The target is a bacterial DNA-binding protein, possibly one domain of it, and the binder is an antibody Fv.

Target sequence: MDAKLKIEPRLFSVKELARYMSLSVSSVYAMVEKKQIPFKRFGKKTIRFDRKEIDAWIDGHYNKSYGVG
Starting binder, VH and VL: VH: QVQLVQSGAEVKETGESLNISCKVSGNISESISLSWVRQMPGNGLEWMGRINIGASFSNYRPSFQGHVTISADKSTSTAYLQWRSLKASDTAMYYCARHRFIYSPRPSLRVALDIWGQGTMVTVSS VL: EIVMTQSPLTLPVTPGAPASISCRSSQSLLDDHGYNELDWYLQKPGQSPQLLIYLGSNRASGVPDRFSGSGSGTDFTLKISRVEAEDVGVYYCMQTDDDFDFGQGTRLEIK

Predicted starting complex, target first:
């Protein structure tokens, strides 16, 4: 792994989140509209997603259904 | 070191159901996403769909939507490809492949399929 | 869906000679940051596909430097500077911009 070419983004765009989560872009926008996913809004048009918040949301969202271990 | 281990070859008849699997082994520090890829006899590679195992979100090539089901079991780090009723045209080799997220340069996330399973041959006879 | 067109479909090559494989996409794969969302994969006989080139021109770990990727936008080329017997197999380009689409493949053969 070439570490000098890898800079993890602090925030994902909508398209990046769709890739990360295996969703369509339209599904990501729908989840934001319904306030079903943690997001950050910057100004009127810019939506971003914190990777750590998304990972924690995934763990909290699904840990109840599958148990630990 | 991540490996993808697929379930064994299947010989089935038209109309039967089938569930094949792709198990991820190794130490994983981020969300796991996989794609399923079909290769019909004598033909090239065809992407079928993808899944994020942790969230169980999936996205399909439109031609496969409704024809197969992609699912996951987070507790075993396993993805599945399922048919309710097999057709002769489902005869193919099926691969799973891991999404490698490429974070270069910031703030960009790209994807490549860096690790592939060994394949599962599915033969469907009438 | 993005149509990916490879040429030639079959490429016989004398050992030691260079080889060149073309891939053309129905729309530009150049992203907002100047990266081409295009991979190359090799499937050797009887084996699973393996990643060869990502983002148009980056060699995957362990890939010899005789392999190089070039091109931009809609036209991409994979070159092998000196073909070896182990290079036999089917080469696929794949776009990664909007889901994934493979080219139809190029079979490299030793003549």
């Amino acid at each position: 792994m070439d570490a000098k070419l890898k800079i993890e983004p602090r925030l994902f765009s909508v398209k990046e989140l769709a890739r990360y989560m295996s969703l369509s872009v339209s599904s990501v926008y729908a989840m934001v509209e319904k306030k079903q996913i943690p997001f950050k809004r910057f100004g009127k048009k810019t939506i971003r997603f914190d990777r750590k918040e998304i990972d924690a949301w995934i763990d909290g969202h699904y840990n109840k259904s599958y148990g630990v271990g | 070191q991540v490996q993808l281990v697929q379930s064994g070859a299947e010989v089935k008849e038209t109309g039967e159901s089938l569930n094949i699997s792709c198990k991820v082994s190794g130490n994983i520090s981020e969300s796991i996403s996989l794609s399923w890829v079909r290769q019909m006899p004598g033909n090239g590679l065809e992407w079928m769909g993808r899944i994020n195992i942790g969230a169980s979100f999936s996205n399909y090539r439109p031609s496969f939507q409704g024809h197969v089901t992609i699912s996951a079991d987070k507790s075993t780090s396993t993805a599945y490809l399922q048919w309710r009723s097999l057709k002769a045209s489902d005869t193919a080799m099926y691969y799973c492949a891991r999404h490698r997220f490429i974070y270069s340069p910031r703030p960009s996330l790209r994807v490549a399929l860096d690790i592939w399973g060994q394949g599962t041959m599915v033969t469907v006879s009438s | 869906e993005i149509v990916m067109t490879q040429s030639p479909l079959t490429l016989p090559v004398t050992p030691g000679a260079p080889a060149s494989i073309s891939c053309r996409s129905s729309q530009s794969l150049l992203d907002d940051h100047g990266y081409n969302e295009l991979d190359w994969y090799l499937q050797k006989p009887g084996q699973s596909p393996q990643l060869l080139i990502y983002l148009g021109s980056n060699r995957a770990s362990g890939v010899p430097d005789r392999f190089s990727g070039s091109g931009s936008g809609t036209d991409f080329t994979l070159k092998i500077s000196r073909v070896e017997a182990e290079d036999v197999g089917v080469y696929y380009c794949m776009q990664t911009d909007d889901d994934f689409d493979f080219g139809q493949g190029t079979r490299l053969e030793i003549k």

Every structure and every verdict on binding here comes from computation, not from a measurement. Numbering is sequential along each chain; H: and L: mark the binder's heavy and light chains, and residues without a prefix belong to the target.

The first variant makes two replacements in the heavy chain, H:Ser33→Glu in CDR-H1 and H:Ala55→Val in CDR-H2. H:Ser33 sits near Tyr20 and Ser22 with little real contact, while H:Ala55 rests against Ile58. Predicted binding is greatly reduced, and the starting design stays the working design. The model no longer places either new residue reliably, so there are no new contacts to read. A bulky negative charge at H:33 may be the problem, but H:Val55 is not cleared.

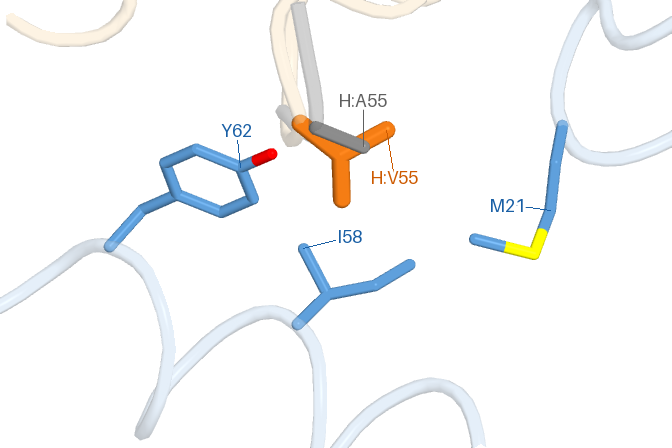
H:Ala55→Val laid onto the earlier design's pose, with the old side chain in gray, the new one in orange and target residues Met21, Ile58 and Tyr62 in blue. The close-ups each come from a single predicted structure, whose polar contacts are dashed; a bond that most other predictions lack is treated as absent in the text.

The next variant pairs H:Asn52→Asp in CDR-H2 with L:Glu37→Asp in CDR-L1. The side chain of H:Asn52 hydrogen-bonds to the backbone of Tyr20 and touches Met21, and its own backbone bonds to Ser22. L:Glu37 forms a salt bridge with Arg19. This is a far poorer predicted binder, and it is set aside. Again the pose is too uncertain to show what replaces those contacts. H:Asp52 swaps a neutral amide for a charge and L:Asp37 shortens an acid; either could contribute.

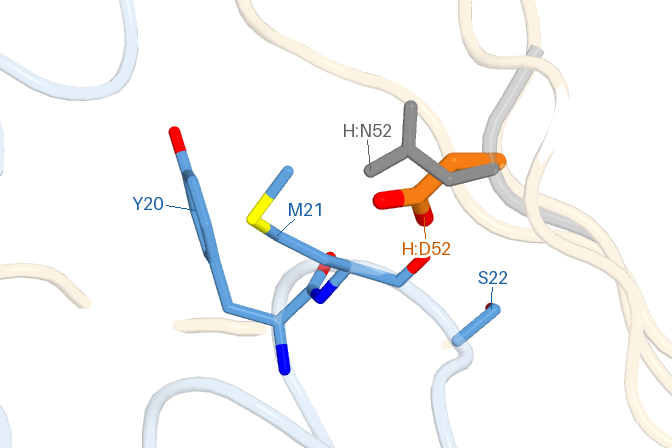
H:Asn52→Asp laid onto the earlier design's pose, near target residues Tyr20, Met21 and Ser22.

H:Ser33→Asn now comes together with H:Pro105→Glu in CDR-H3. H:Ser33 still has only its loose proximity to Tyr20 and Ser22, and H:Pro105 has no steady contact with the target. The modelled interface improves, and both replacements enter the working design. H:Asn33 hydrogen-bonds to the backbone of Tyr20 and to Ser22, while H:Glu105 still touches nothing. There are costs: H:Asn52 loses its backbone bond to Ser22, and H:Tyr103 loses its contact with Phe12 and its hydrogen bond to Arg51. The polar reach of H:Asn33 is the likelier source of the gain, though the pair is not separated.

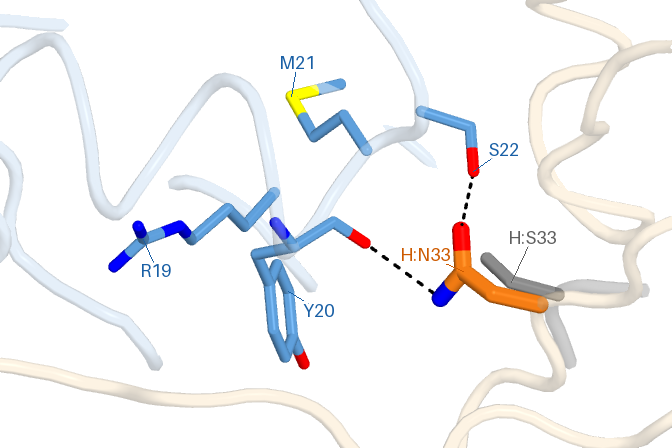
H:Ser33→Asn beside target residues Arg19, Tyr20, Met21 and Ser22.

Two positions away from the target change next: H:Arg106→Asp in CDR-H3 and L:Ala60→Arg in CDR-L2. Neither original residue makes a steady contact. Predicted binding is unchanged, and the working design stays as it is. The new residues make no steady contacts either, which fits the flat result. The one listed difference is that H:Arg110 no longer sits close to the like-charged Arg19.

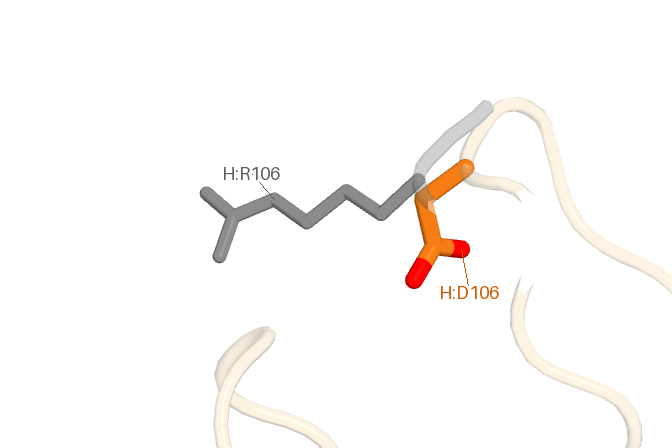
H:Arg106→Asp, with no target residue close enough to be drawn.

H:Arg50→Ile is a single replacement in CDR-H2. H:Arg50 lies against Ser22, and its side chain hydrogen-bonds to the backbone of Leu23. The variant is a poorer predicted binder and is not kept. H:Ile50 still touches Ser22 but cannot make the side-chain hydrogen bond, a plausible reason for the loss. Contacts from H:Leu109 and H:Val111 to Arg19 disappear as well.

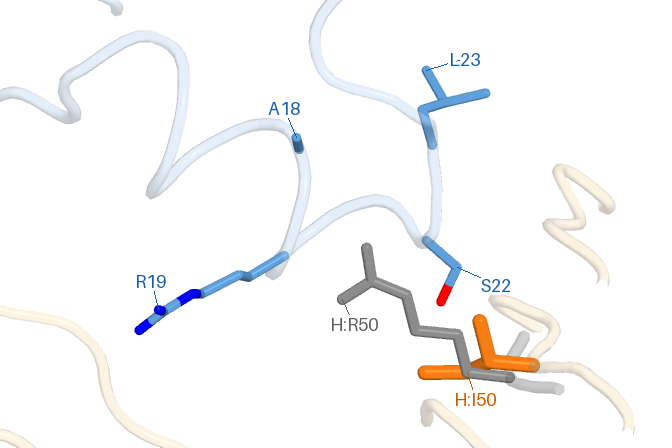
H:Arg50→Ile among target residues Ala18, Arg19, Ser22 and Leu23.

The following variant joins H:Ile102→Met in CDR-H3 to L:Glu37→Trp in CDR-L1. H:Ile102 has no steady contact, and L:Glu37 holds its salt bridge with Arg19. The modelled interface deteriorates, and the working design is retained. L:Trp37 lies against Arg19 but has no charge to pair with it. The whole pose also shifts: L:Asp97 picks up a salt bridge with Arg19 and H:Tyr103 meets Arg51, while H:Leu109 loses both its backbone hydrogen bond to Arg19 and its packing there. Losing the acid at L:37 may matter, but the shift and the second replacement blur the cause.

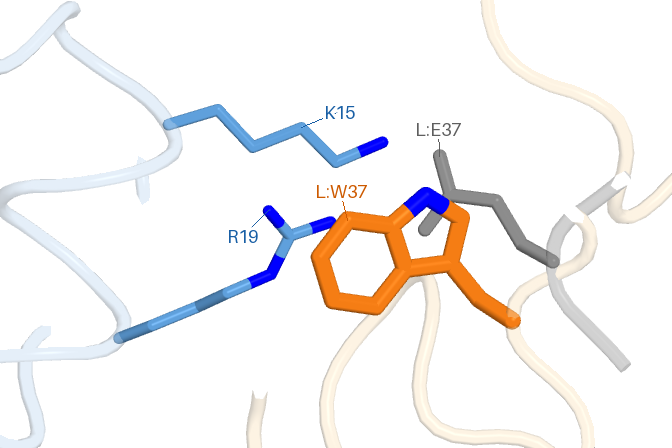
L:Glu37→Trp near target residues Lys15 and Arg19.

L:Asp98→Tyr, in CDR-L3, changes a residue with no steady target contact. The replacement is expected to reduce affinity, so L:Asp98 stays. This is despite a busy set of new contacts: the L:Tyr98 side chain hydrogen-bonds to the backbone of Leu23 and Ser24 and touches both residues and Val25. The only listed loss is the backbone hydrogen bond from neighboring L:Asp97 to Lys15. The contacts do not settle why the balance is unfavorable.

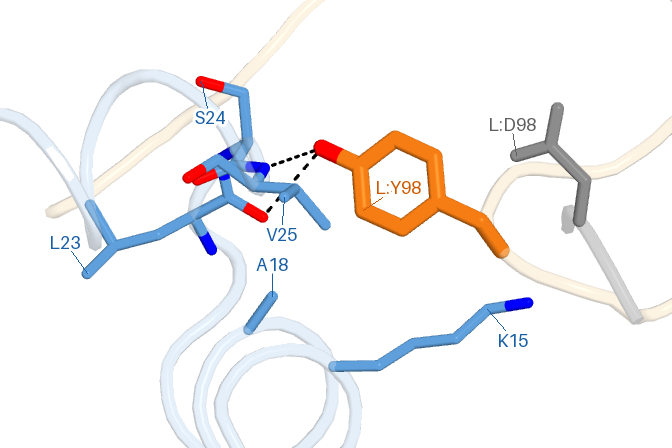
L:Asp98→Tyr with target residues Lys15, Ala18, Leu23, Ser24 and Val25.

In CDR-H2, H:Gly54→Arg replaces a residue that comes near Ile58 but has no side chain to use there. The variant is a better predicted binder, and H:Arg54 joins the working design. It forms salt bridges with Asp55 and Asp59, hydrogen-bonds to the backbone of Asp55 and rests against Ile58. A positive charge beside two acids is the natural explanation, and here no other replacement confuses it.

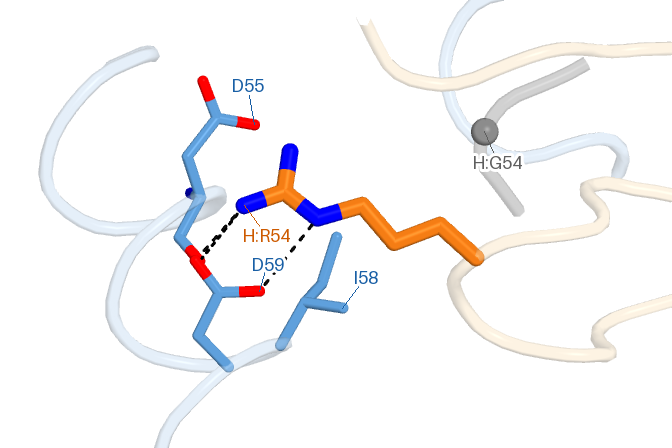
H:Gly54→Arg facing target residues Asp55, Ile58 and Asp59.

H:Ile51→Val trims a CDR-H2 side chain whose residue contacts the target through a backbone hydrogen bond to Ser22. Predicted binding holds level, and H:Ile51 is retained. H:Val51 is only loosely near Ser22, but H:Asn33 gains a hydrogen bond to the Ser22 backbone, which may offset the loss.

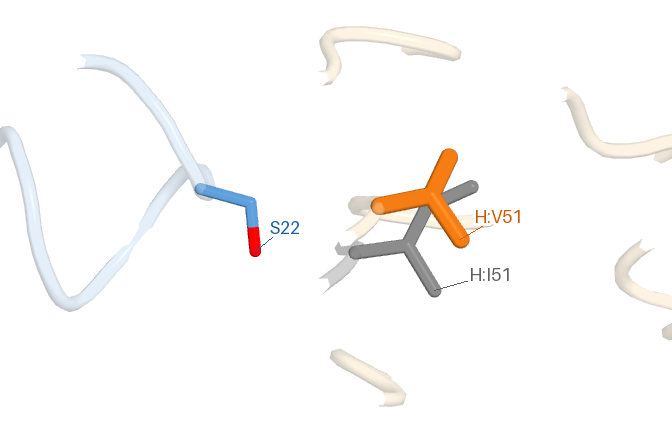
H:Ile51→Val next to target residue Ser22.

The same H:Ile51→Val returns alongside H:Asn33→Pro. H:Asn33 has its side-chain hydrogen bonds to the Tyr20 backbone and to Ser22, and H:Ile51 its backbone bond to Ser22. Affinity is expected to fall, and neither replacement is adopted. H:Pro33 stays near Arg19, Tyr20 and Ser22 without firm contacts, and H:Phe101 and H:Val111 lose their contacts with Arg19, although H:Asn52 regains a backbone bond to Ser22. Because H:Val51 alone is neutral in this same working design, the comparison points to H:Pro33, whose side chain cannot hydrogen-bond.

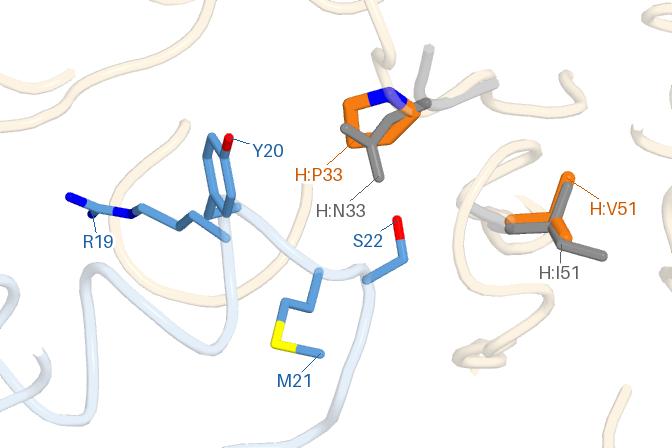
H:Asn33→Pro and H:Ile51→Val near target residues Arg19, Tyr20, Met21 and Ser22.

One replacement on each chain follows: H:Asn59→Gly in CDR-H2 and L:Asp97→Pro in CDR-L3. H:Asn59 rests on Leu23 and Ser24. L:Asp97 forms a salt bridge with Lys15 and backbone hydrogen bonds to Lys15 and Arg19. Predicted binding drops sharply, and the working design is unchanged. H:Gly59 is left with a loose approach to Ser22, and L:Pro97 with loose approaches to Lys15 and Arg19. Losing the acid opposite Lys15 is a reasonable suspect, but the lost H:Asn59 packing could share the blame.

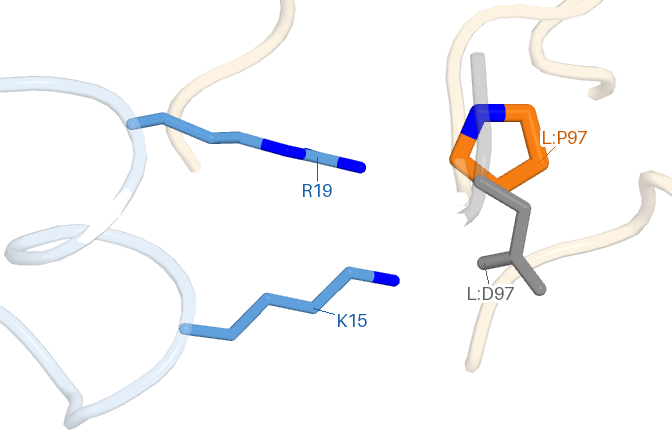
L:Asp97→Pro beside target residues Lys15 and Arg19.

H:Ser31→Asn in CDR-H1 is combined with H:Val111→Thr in CDR-H3. H:Ser31 has no steady target contact; H:Val111 lies against Arg19. The pair improves predicted binding, and both replacements are carried forward. H:Asn31 hydrogen-bonds to the backbone of Tyr20 and touches that residue, whereas H:Thr111 barely reaches Arg19. Around Arg19, H:Arg110 gains packing, H:Phe101 loses it, and L:Thr96 and L:Asp97 give up backbone hydrogen bonds. The new polar contact from H:Asn31 probably helps, but H:Thr111 is not tested apart from it.

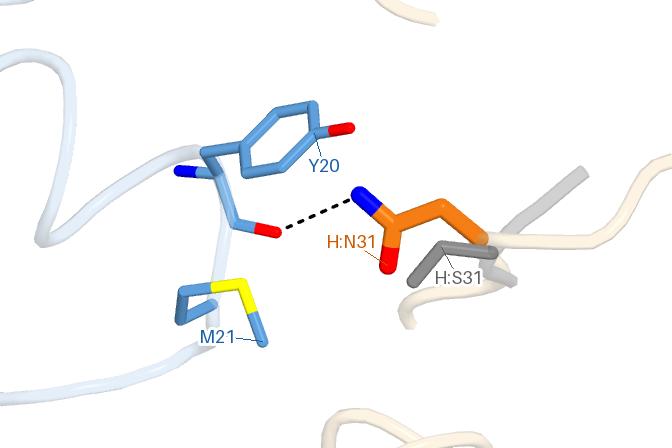
H:Ser31→Asn against target residues Tyr20 and Met21.

H:Phe57→Ala, again in CDR-H2, cuts back an aromatic side chain that lies against Met21, Leu23, Met31 and Trp57. The variant is a poorer predicted binder, and H:Phe57 is kept. H:Ala57 reaches only Leu23, and H:Arg110 loses its packing on Arg19; a backbone hydrogen bond between H:Asn59 and Ser22 is gained. The lost hydrophobic contact likely outweighs that gain.

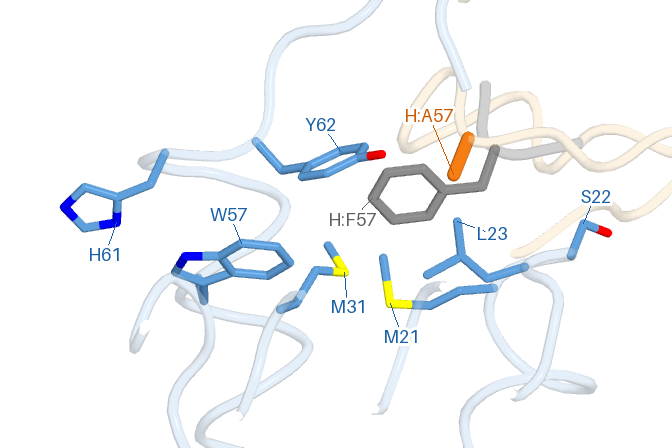
H:Phe57→Ala among target residues Met21, Ser22, Leu23, Met31, Trp57, His61 and Tyr62.

Two CDR-H3 replacements come next, H:Pro107→Gly and H:Arg110→Tyr. H:Pro107 is loosely near Pro9 and Glu16, and H:Arg110 packs against Arg19 despite their matching charges. Predicted binding is essentially the same, so neither is adopted. H:Gly107 remains a loose neighbor, now also of Ile7, and H:Tyr110 keeps the packing on Arg19 without the like charge. H:Asn59 gains a backbone bond to Ser22, L:Glu37 a salt bridge with Lys15 and L:Asp98 contact with Val25, while L:Asp97 loses its backbone bond to Lys15. These changes may simply cancel.

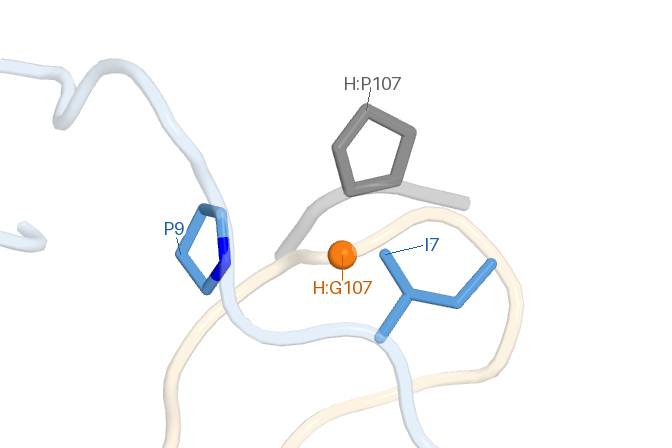
H:Pro107→Gly near target residues Ile7 and Pro9.

H:Arg110→Tyr is then joined to H:Phe57→Ala. As before, H:Phe57 covers Met21, Leu23, Met31 and Trp57, and H:Arg110 packs on Arg19. The modelled interface deteriorates, and the working design stands. H:Ala57 again touches only Leu23, while H:Tyr110 stays on Arg19. The salt bridge from L:Glu37 to Lys15 and the backbone bond from H:Asn59 to Ser22 both appear, but H:Leu109 loses Phe12 and H:Arg100 comes close to the like-charged Lys6. The result matches that of H:Ala57 alone, so H:Tyr110 brings no evident rescue.

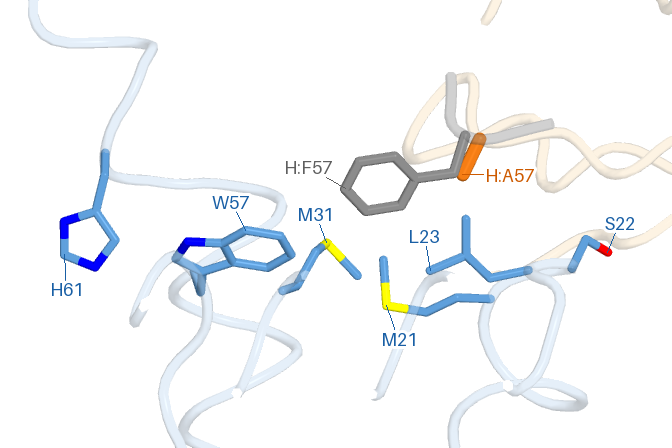
H:Phe57→Ala, in the variant with H:Arg110→Tyr, near target residues Met21, Ser22, Leu23, Met31, Trp57 and His61.

H:Phe57→Ala also appears with H:Phe101→Asn in CDR-H3. H:Phe57 has the same hydrophobic surroundings, and H:Phe101 rests against Tyr20. This time predicted binding is about level with the working design, which is left unaltered. H:Ala57 keeps only Leu23 and H:Asn101 has no steady contact, but the pose shifts. H:Arg106 forms a salt bridge with Glu16, H:Pro107 meets Phe12 and H:Asn59 bonds through its backbone to Ser22, while H:Leu109 loses its contacts with Phe12 and Glu16. The new contacts may compensate, though they do not clearly explain why this pair escapes the penalty seen with H:Ala57 alone.

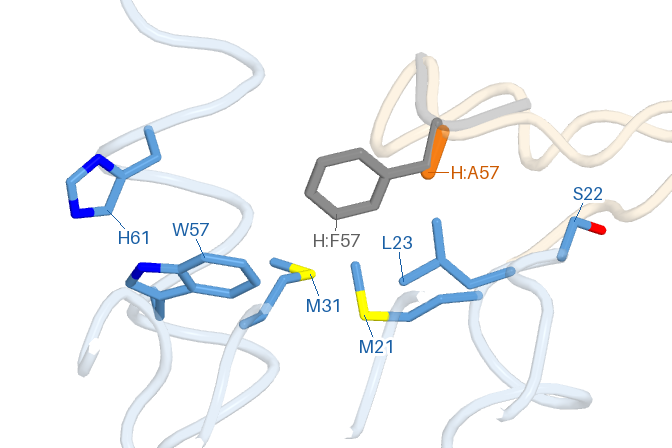
H:Phe57→Ala, in the variant with H:Phe101→Asn, near target residues Met21, Ser22, Leu23, Met31, Trp57 and His61.

The best design overall is therefore the one carrying H:Ser31→Asn, H:Ser33→Asn, H:Gly54→Arg, H:Pro105→Glu and H:Val111→Thr. It is a far better predicted binder than the start, with moderate confidence in its modelled interface.

Final binder, VH and VL: VH: QVQLVQSGAEVKETGESLNISCKVSGNISENINLSWVRQMPGNGLEWMGRINIRASFSNYRPSFQGHVTISADKSTSTAYLQWRSLKASDTAMYYCARHRFIYSERPSLRTALDIWGQGTMVTVSS VL: EIVMTQSPLTLPVTPGAPASISCRSSQSLLDDHGYNELDWYLQKPGQSPQLLIYLGSNRASGVPDRFSGSGSGTDFTLKISRVEAEDVGVYYCMQTDDDFDFGQGTRLEIK

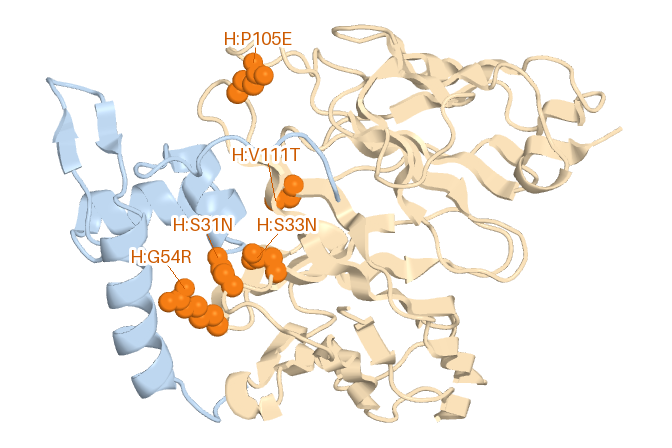
The whole final complex, with the target in pale blue, the binder in pale orange and the side chains that differ from the start as orange spheres.

For this target, the predictions favor a heavy chain that offers polar side chains to the Tyr20–Leu23 stretch. Asparagine suits H:33 and probably H:31; proline at H:33 is best avoided, and glutamate there is suspect. H:Arg50 is worth keeping for its bond to the Leu23 backbone, and H:Asn52 looks valuable, though its aspartate variant was tested only in a pair. At H:54, a long, positively charged side chain answers Asp55 and Asp59, the clearest single gain. H:57 generally wants a large hydrophobic residue against Met21, Leu23, Met31 and Trp57, with the caution that alanine is tolerated in one combination. On the light chain, acids at L:37 and L:97 suit the basic Arg19 and Lys15, but the evidence against replacing them comes only from pairs. Tyrosine at L:98 is unfavorable even though it adds contacts, a reminder that more contacts need not mean better predicted binding. H:51 accepts valine, and the pairs at H:106 with L:60 and at H:107 with H:110 change little, so these positions offer freedom rather than obvious gains.